# Designing an antibody Fv against a DUF4326 protein

The target is a DUF4326 domain-containing protein from Actinomycetes: MSERSPSLPEGTETWSEDERERARRVLAGRATAVNVRRNGPHRRLVPWLLSQDLLTYVGHRGGRHGWPESDFASPFVKQARTDRVAARDAYEEWLNGSPELLRRIDEGELAGRALGCWCAPEPCHAEVLARRAGRGAG

The starting Fv, with each chain numbered sequentially: VH: EVQLVESGGGLVQPGGSLRLSCAASGFDIDYYRIHWVRQAPGKGLEWVAYIFAKFSFTYYADSVKGRFTISADTSKNTAYLQMNSLRAEDTAVYYCARGASWEWRGKGGFDYWGQGTLVTVSS VL: DIQMTQSPSSLSASVGDRVTITCRASQSILIYLAWYQQKPGKAPKLLIYSFKKLQSGVPSRFSGSRSGTDFTLTISSLQPEDFATYYCQQGFFAEITFGQGTKVEIK

This is the structural model for those sequences.
Amino acid sequence: MSERSPSLPEGTETWSEDERERARRVLAGRATAVNVRRNGPHRRLVPWLLSQDLLTYVGHRGGRHGWPESDFASPFVKQARTDRVAARDAYEEWLNGSPELLRRIDEGELAGRALGCWCAPEPCHAEVLARRAGRGAG
Amino acid sequence: EVQLVESGGGLVQPGGSLRLSCAASGFDIDYYRIHWVRQAPGKGLEWVAYIFAKFSFTYYADSVKGRFTISADTSKNTAYLQMNSLRAEDTAVYYCARGASWEWRGKGGFDYWGQGTLVTVSS
Amino acid sequence: DIQMTQSPSSLSASVGDRVTITCRASQSILIYLAWYQQKPGKAPKLLIYSFKKLQSGVPSRFSGSRSGTDFTLTISSLQPEDFATYYCQQGFFAEITFGQGTKVEIK
């Protein structure tokens, strides 16, 4: 993939640097995890991503907007409550044993997408998905 | 079965206004992006705008920004395109089309289109 | 602002010919390209999305491929119902752009 550094749209000067960096990643065609919590760390980024059709939700059914269940949702929610790193690592092993999900990622289903979860920037399964999606994008 | 039906086209003078409707059936427009795409006689396809009603997002092509307004009435499962300050270059067949749902796992194409409605802007 | 350049603008072919249409994006759109077929007086019909995936009901003689920002639609053996205009469409950014179209005519 050719390197590209697209400029951020107007109005993003008030965003956090984390939000701006994640927006740059997505505009450059790199998948990245984002937190969909309405008043969370990505509260300005997520509405913009939705307006640009750049967000794919990868969590469980729920939240105020009624996010639908994703096939990519982590089965390790209990574990994440006490040890997010361990839960993320368990998710990676689980995903590696899921050939249909791996095929969908490798065929580009998540390429260049912001991957909506509830835990970023803390460790989460969306980081595993983003890393795998980057292999297909290259 | 999924259907989209446009209506409201007609003849209008330059500077005039017209409101197009896109009535959907077989799916809930609240969960999909609804696009307007136009085609001038003998020309190619030009994207105009979309609405994502669930999140109240709208987007417009630069050529229509400030003159056109897209909206939706989800209780009627219908999207609208209000066209103001019409110009001769707005003459086209206007299609509505269904884009990706909010739960879609990646961007697809426009999988369902209406039959189009003709808008003619002439003096 | 992404420019989608199709070539050729038109071509003449016979039934049974292999037809290739190219679409070039002015910058990366990853895999997010769709192909449409349009016959006179009709709405466009989605053929291919995600550059290579066939829409349901589309015959297997249609295929798509990608090399970087160059995308190709191939019709392996042209049929009488395939004489139409074909458009590519980028779907990576929210502002949608179409190619100019390629008209496929009877030789």
């Amino acid at each position: 993939m050719s390197e590209r550094s697209p400029s951020l749209p107007e109005g993003t000067e008030t965003w956090s640097e984390d939000e701006r960096e994640r927006a740059r990643r997505v505009l450059a065609g790199r998948a990245t995890a984002v937190n969909v919590r309405r008043n969370g760390p990505h509260r300005r980024l997520v509405p913009w991503l939705l307006s640009q059709d750049l967000l794919t939700y990868v969590g469980h059914r729920g939240g105020r907007h009624g996010w639908p269940e994703s096939d990519f949702a982590s089965p390790f929610v209990k574990q994440a409550r006490t040890d997010r790193v361990a839960a993320r690592d368990a998710y990676e092993e689980w995903l590696n044993g899921s050939p249909e999900l791996l095929r969908r990622i490798d065929e580009g289903e998540l390429a260049g997408r912001a991957l909506g979860c509830w835990c970023a920037p803390e460790p989460c399964h969306a980081e595993v998905l983003a890393r795998r999606a980057g292999r297909g994008a290259g | 079965e999924v259907q989209l039906v446009e209506s409201g086209g007609g003849l209008v003078q330059p500077g005039g206004s017209l409101r197009l409707s896109c009535a959907a059936s077989g799916f809930d427009i609240d969960y999909y992006r609804i696009h307007w795409v136009r085609q001038a006689p003998g020309k190619g396809l030009e994207w105009v705008a979309y609405i994502f009603a669930k999140f109240s997002f709208t987007y417009y092509a630069d050529s229509v920004k400030g003159r056109f307004t897209i909206s939706a009435d989800t209780s009627k499962n219908t999207a609208y395109l209000q066209m103001n300050s019409l110009r001769a270059e707005d003459t086209a067949v206007y299609y509505c089309a269904r884009g990706a749902s909010w739960e879609w796992r990646g961007k697809g194409g426009f999988d369902y289109w209406g039959q189009g409605t003709l808008v003619t802007v002439s003096s | 602002d992404i420019q989608m350049t199709q070539s050729p603008s038109s071509l003449s072919a016979s039934v049974g010919d292999r037809v290739t249409i190219t679409c070039r994006a002015s910058q990366s759109i990853l895999i997010y390209l769709a192909w449409y077929q349009q016959k006179p007086g009709k709405a466009p019909k989605l053929l291919i999305y995600s550059f290579k995936k066939l829409q349901s009901g589309v015959p297997s003689r249609f295929s798509g491929s990608r090399s970087g920002t160059d995308f190709t639609l191939t019709i392996s053996s042209l049929q009488p119902e395939d004489f139409a205009t074909y458009y590519c469409q980028q779907g990576f950014f929210a502002e949608i752009t179409f190619g100019q179209g390629t008209k496929v005519e009877i030789k």

All structures and binding outcomes here are computer predictions, not measurements.

## Trial 1

Heavy-chain Phe57 rests against target Pro47, Leu50 and Ser51, while heavy-chain Ala100 grazes target Asp53. What does F57R/A100L do?

The modelled interface deteriorates sharply, and no reliable pose emerges. Arginine may suit this largely nonpolar patch poorly, though Leu100 could also be responsible.

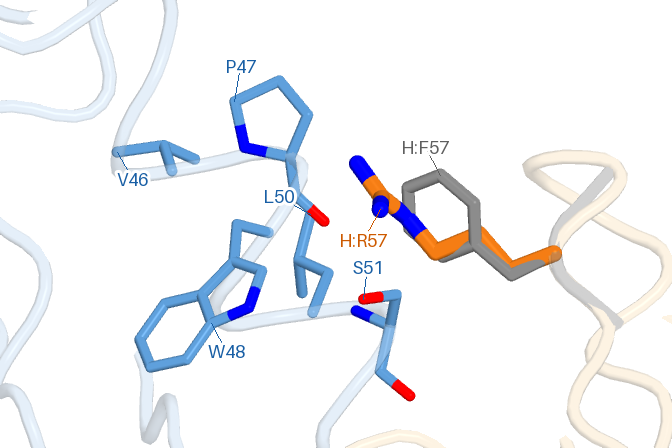
Heavy-chain F57R, overlaid on the earlier pose near target Pro47, Leu50 and Ser51, with the old side chain gray, the new orange and the target blue. Throughout, dashed lines are the polar contacts of just the one model drawn; the discussion ignores those that don't recur across predictions.

## Trial 2

Heavy-chain Arg33 forms a salt bridge with target Asp53 and hydrogen-bonds to the Leu50 backbone. Heavy-chain Tyr50 bonds to the target's Ser51 backbone. How does R33M/Y50F/F57V, which also shrinks Phe57, fare?

It is far inferior by the score, with no dependable pose. Methionine and phenylalanine cannot make those polar links, a plausible cause, but no mutation is isolated.

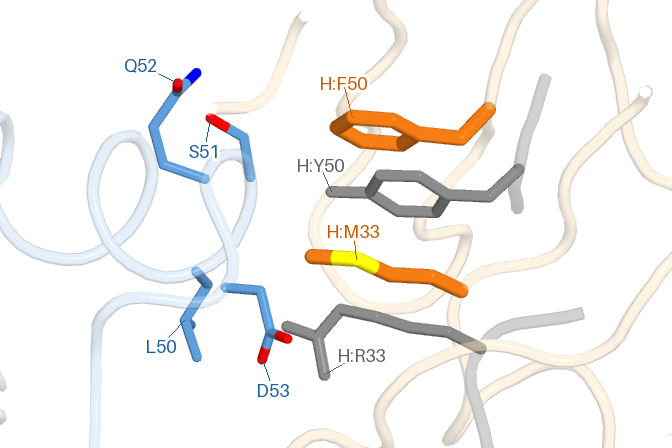
Heavy-chain R33M/Y50F beside target Leu50, Ser51, Gln52 and Asp53.

## Trial 3

Heavy-chain Lys107, in CDR-H3, only brushes target Asp53. Does K107P matter?

The predicted effect is neutral, and the parent sequence stays. Proline makes no lasting target contact, but there was apparently little to lose.

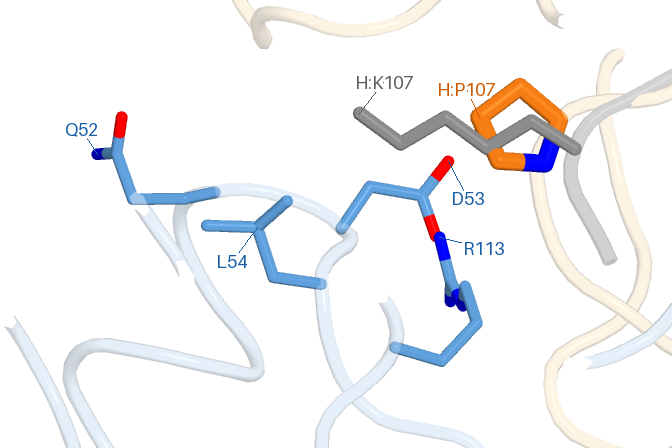
Heavy-chain K107P near target Asp53 and Arg113.

## Trial 4

Heavy-chain Tyr50 bonds to the target's Ser51 backbone, heavy-chain Arg105 skims target Thr56, and light-chain Ala94 lies against target Gln52. What follows from heavy-chain Y50M/R105Y with light-chain A94Q?

The combination is predicted to impair binding. Without a trustworthy pose, the contacts cannot explain why.

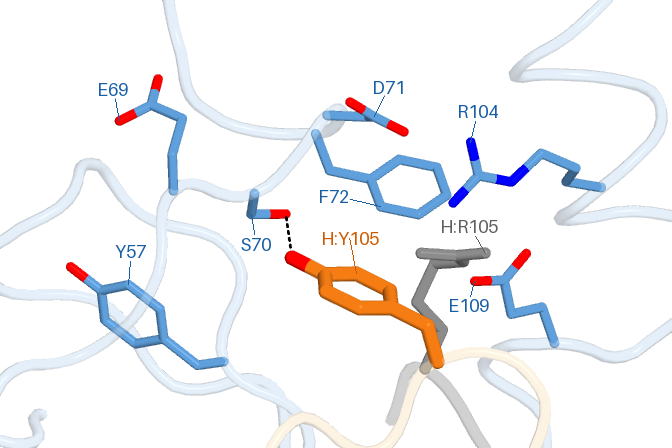
Heavy-chain R105Y near target Tyr57, Asp71, Phe72 and Glu109.

## Trial 5

Heavy-chain Arg105 has just that glancing contact with target Thr56. What happens with R105T alone?

The modelled interface improves, and this becomes the parent sequence. Threonine nestles against target Thr56 and hydrogen-bonds to Glu109. A short polar side chain probably fits here more readily than a long, flexible cation.

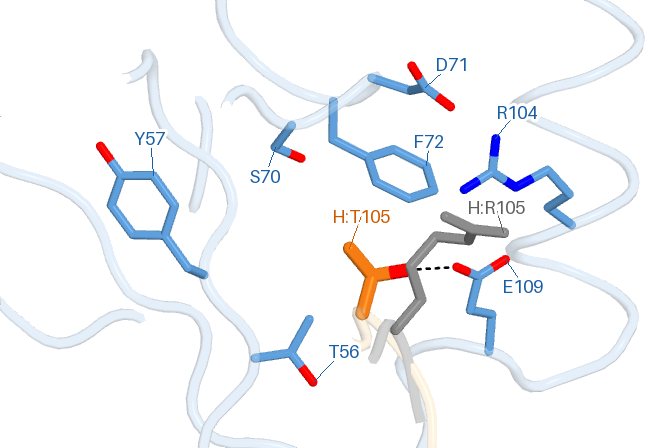
Heavy-chain R105T near target Thr56, Tyr57 and Glu109.

## Trial 6

Heavy-chain Ala100 has no steady partner on the target. How does A100R change things?

The predicted effect is negative. Arginine gains a salt bridge to target Asp53 but approaches the similarly charged Arg113, while heavy-chain Lys107 loses its Asp53 contacts. The new bridge may simply displace existing interactions in an already positive neighbourhood.

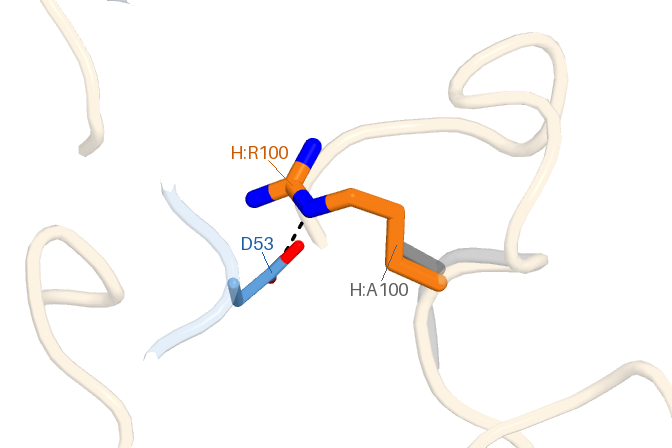
Heavy-chain A100R beside target Asp53.

## Trial 7

Heavy-chain Phe55 contacts target Leu50 and His65, and heavy-chain Trp102 contacts target Trp67 and Pro68. Light-chain Phe92 grazes target Val26, Gly29, Leu54 and Gly112. What comes of heavy-chain F55M/W102L with light-chain F92R?

The variant is far superior by the score, and all three mutations carry forward. Met55 adds target Trp67 to its partners, Leu102 has no steady contact, and Arg92 hydrogen-bonds to the target's Val26 backbone. Trading a loose aromatic contact for that bond may help, though the credit cannot be divided.

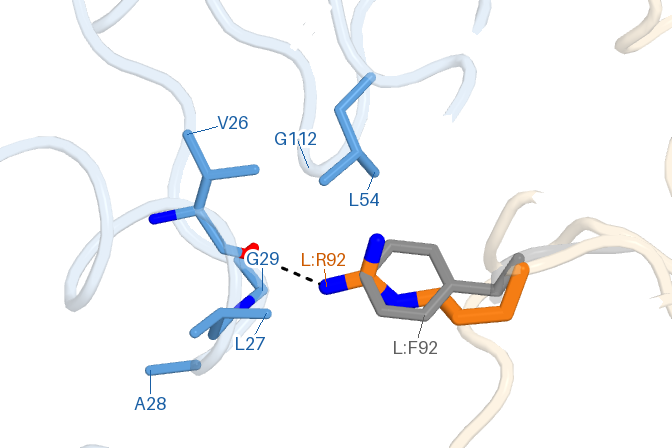
Light-chain F92R near target Val26, Leu27, Gly29, Leu54 and Gly112.

## Trial 8

Heavy-chain Gly106 bonds through its backbone to target Asp53, light-chain Leu30 rests on target Gly29, and light-chain Arg92 bonds to the target's Val26 backbone. What is the effect of heavy-chain G106S with light-chain L30S/R92L?

Predicted binding is severely impaired, and no convincing pose remains. Leucine cannot replace arginine's hydrogen bond, but lost packing at 30 or reduced loop freedom at 106 could matter too.

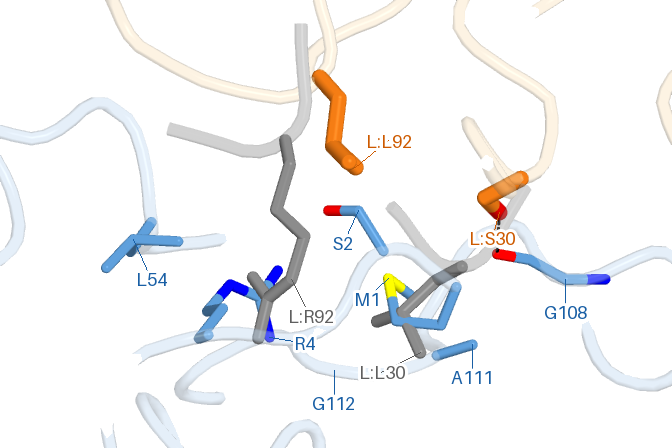
Light-chain L30S/R92L near target Leu54, Gly108, Ala111 and Gly112.

## Trial 9

Heavy-chain Thr105 now hydrogen-bonds to target Asp53 and Arg113. What does T105S do?

The modelled interface is about as good, so threonine stays. Serine keeps both bonds, suggesting that the methyl group is dispensable. Light-chain Lys53 also gains a salt bridge to target Glu109, without evident benefit.

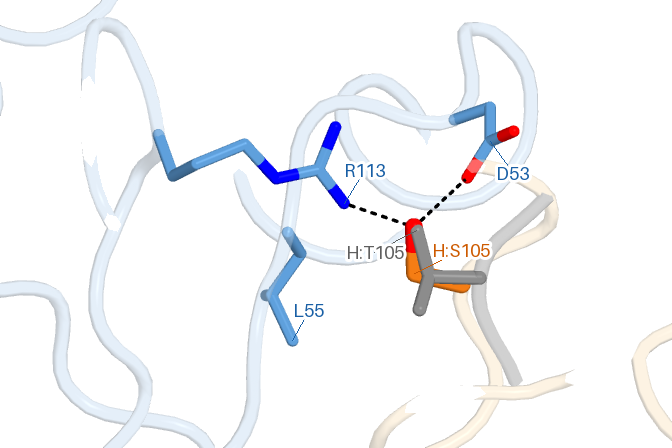
Heavy-chain T105S beside target Asp53, Leu55 and Arg113.

## Trial 10

Heavy-chain Phe57 covers target Pro47, Leu50 and Ser51. How does the larger ring of F57W fare?

It is inferior by the score. Tryptophan retains Leu50 and Ser51 but loses Pro47, and heavy-chain Thr105 gains a backbone bond to target Thr56. The indole may be too bulky to sit well against this helix.

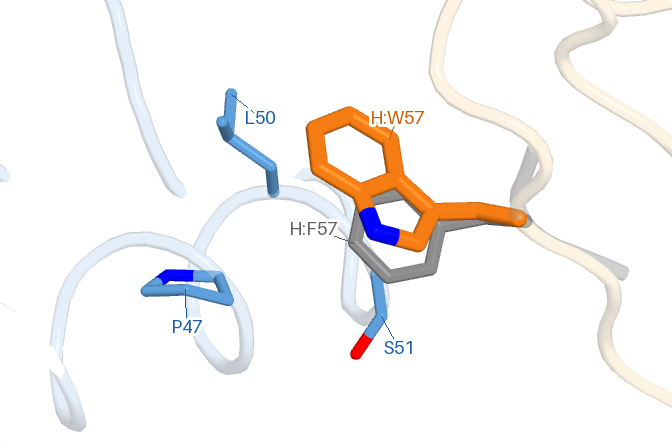
Heavy-chain F57W beside target Pro47, Leu50 and Ser51.

## Trial 11

Heavy-chain Tyr50 bonds to the target's Ser51 backbone, and heavy-chain Thr105 to target Asp53 and Arg113. What does Y50Q/T105H bring?

Predicted binding hardly changes, and the parent sequence stands. Gln50 has no persistent contact, while His105 leans on target Arg113. The lost hydrogen bonds seem dispensable, unless the new packing compensates.

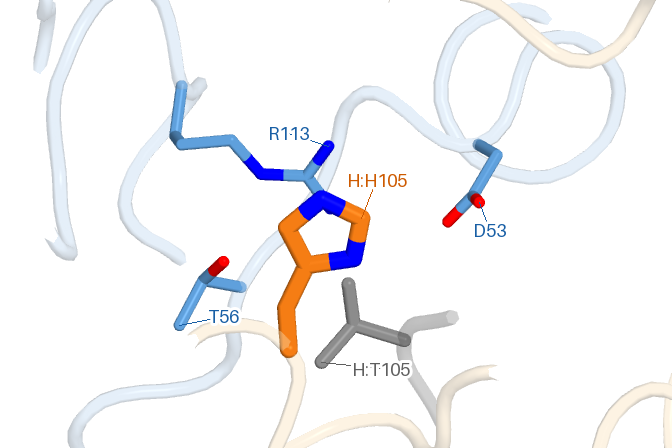
Heavy-chain T105H near target Asp53, Thr56 and Arg113, with the old binder overlaid on the new pose.

## Trial 12

Beside heavy-chain Phe57 and its Pro47–Ser51 target patch, heavy-chain Tyr59 brushes target Ser51 and Gln52. Light-chain Tyr32 packs against target Ala111 and bonds to its backbone. How does heavy-chain F57S/Y59W with light-chain Y32H compare?

It is level by the score and is not kept. Ser57 bonds to the target's Leu50 and Ser51 backbones, Trp59 covers Ser51 and Gln52, and His32 only skims Ala111 and Arg113. Gains and losses may cancel.

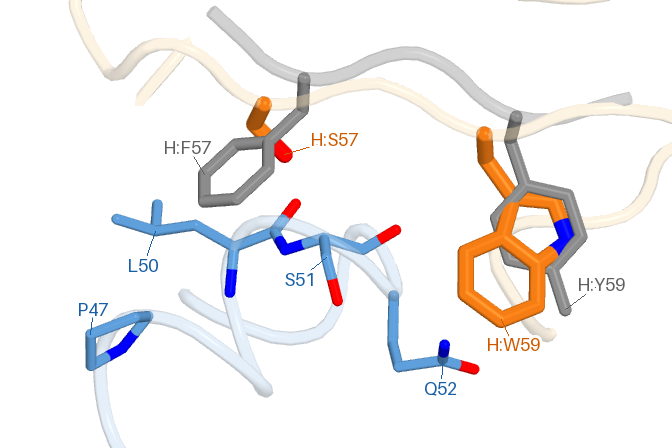
Heavy-chain F57S/Y59W beside target Pro47, Leu50, Ser51 and Gln52.

## Trial 13

Heavy-chain Phe57 still spans target Pro47, Leu50 and Ser51, and light-chain Tyr32 holds target Ala111. What about heavy-chain F57V with light-chain Y32L?

The modelled interface deteriorates. Val57 misses Pro47, Leu32 finds no stable partner, and heavy-chain Lys107 leaves target Arg113. Both smaller side chains give up contact, so either could contribute.

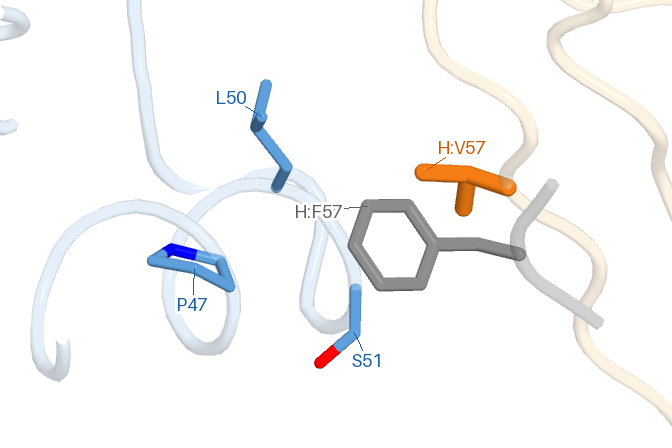
Heavy-chain F57V beside target Pro47, Leu50 and Ser51.

## Trial 14

What happens when F57I alone replaces the heavy-chain ring lying on target Pro47, Leu50 and Ser51?

The predicted effect is negligible, and Phe57 remains. Isoleucine keeps Leu50 and Ser51 but not Pro47. Losing Pro47 is therefore unlikely to explain the tryptophan or valine results by itself.

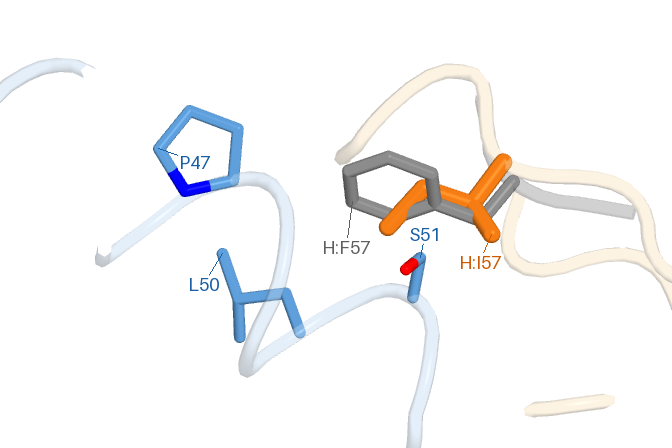
Heavy-chain F57I beside target Pro47, Leu50 and Ser51.

## Trial 15

Light-chain Leu30, Ile31 and Tyr32 contact target Gly29, Gly108 and Ala111, respectively. How does L30I/I31E/Y32F perform?

The predicted effect is strongly negative. Ile30 and Glu31 keep those partners, but Phe32 shifts to target Arg113 without a hydrogen bond. Heavy-chain contacts rearrange, and light-chain Ala94 loses a backbone bond to target Gln52. Placing glutamate near target Glu107 and Glu109 may add repulsion to these losses.

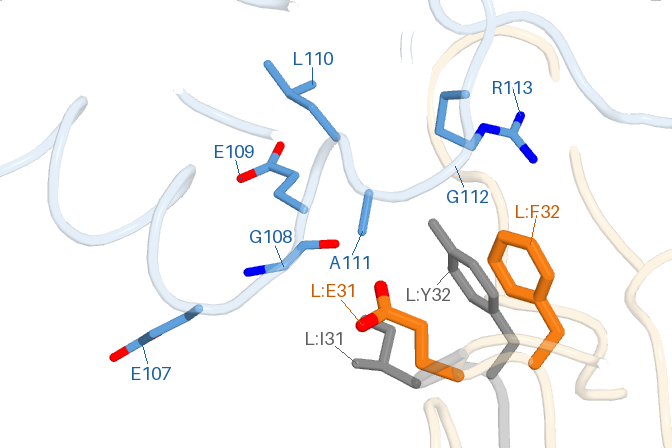
Light-chain I31E/Y32F along target Glu107 to Arg113.

## Trial 16

Heavy-chain Met55 touches target Leu50, His65 and Trp67, while light-chain Tyr32 packs and bonds at target Ala111. What results from heavy-chain M55F with light-chain Y32R?

The pair is predicted to improve binding and is kept. The restored Phe55 contacts Leu50 and His65. Arg32 bonds to the target's Glu109 backbone despite nearing Arg113, which heavy-chain Lys107 leaves. Arginine may suit this backbone site, although neither mutation is tested alone.

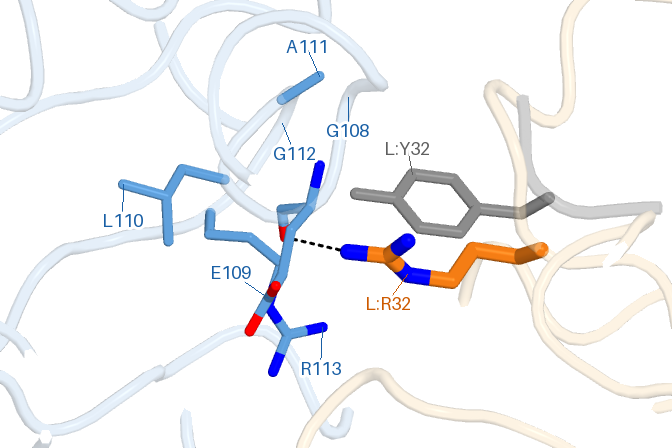
Light-chain Y32R along target Gly108 to Arg113.

## What the predictions favor

The best design carries heavy-chain W102L/R105T and light-chain Y32R/F92R. It is far superior to the start by the score, with a confidently modelled interface.

Its sequence is: VH: EVQLVESGGGLVQPGGSLRLSCAASGFDIDYYRIHWVRQAPGKGLEWVAYIFAKFSFTYYADSVKGRFTISADTSKNTAYLQMNSLRAEDTAVYYCARGASLEWTGKGGFDYWGQGTLVTVSS VL: DIQMTQSPSSLSASVGDRVTITCRASQSILIRLAWYQQKPGKAPKLLIYSFKKLQSGVPSRFSGSRSGTDFTLTISSLQPEDFATYYCQQGRFAEITFGQGTKVEIK

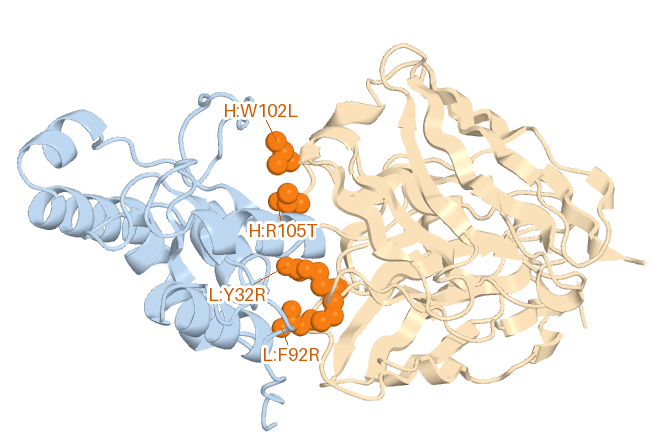
The whole final complex, with the target pale blue, the binder pale orange and side chains that differ from the start as orange spheres.

On the heavy chain, the predictions favor keeping Arg33 paired with target Asp53, and medium-to-large hydrophobic residues at 55 and 57 around target Leu50. Position 57 accepts phenylalanine or isoleucine, and even serine in one combination. Position 105 suits threonine or serine, the clearest single-mutation lesson being the gain from replacing its arginine. Leu102 ends up against target Trp67 and Pro68.

On the light chain, they favor hydrogen-bond donors that reach the target's backbone: Arg92 at Val26 and Leu27, and Arg32 at Glu109, though both arrived with other mutations. Hydrophobic Leu30 and Ile31 cover target Gly29, Ala111 and Gly108, while Lys52 and Lys53 form salt bridges with target Glu107.

The predictions disfavor tryptophan at heavy-chain 57 and arginine at heavy-chain 100. Less certainly, since the evidence comes from combinations, they argue against an acid at light-chain 31 and purely nonpolar side chains at heavy-chain 33 and 50 or light-chain 32 and 92.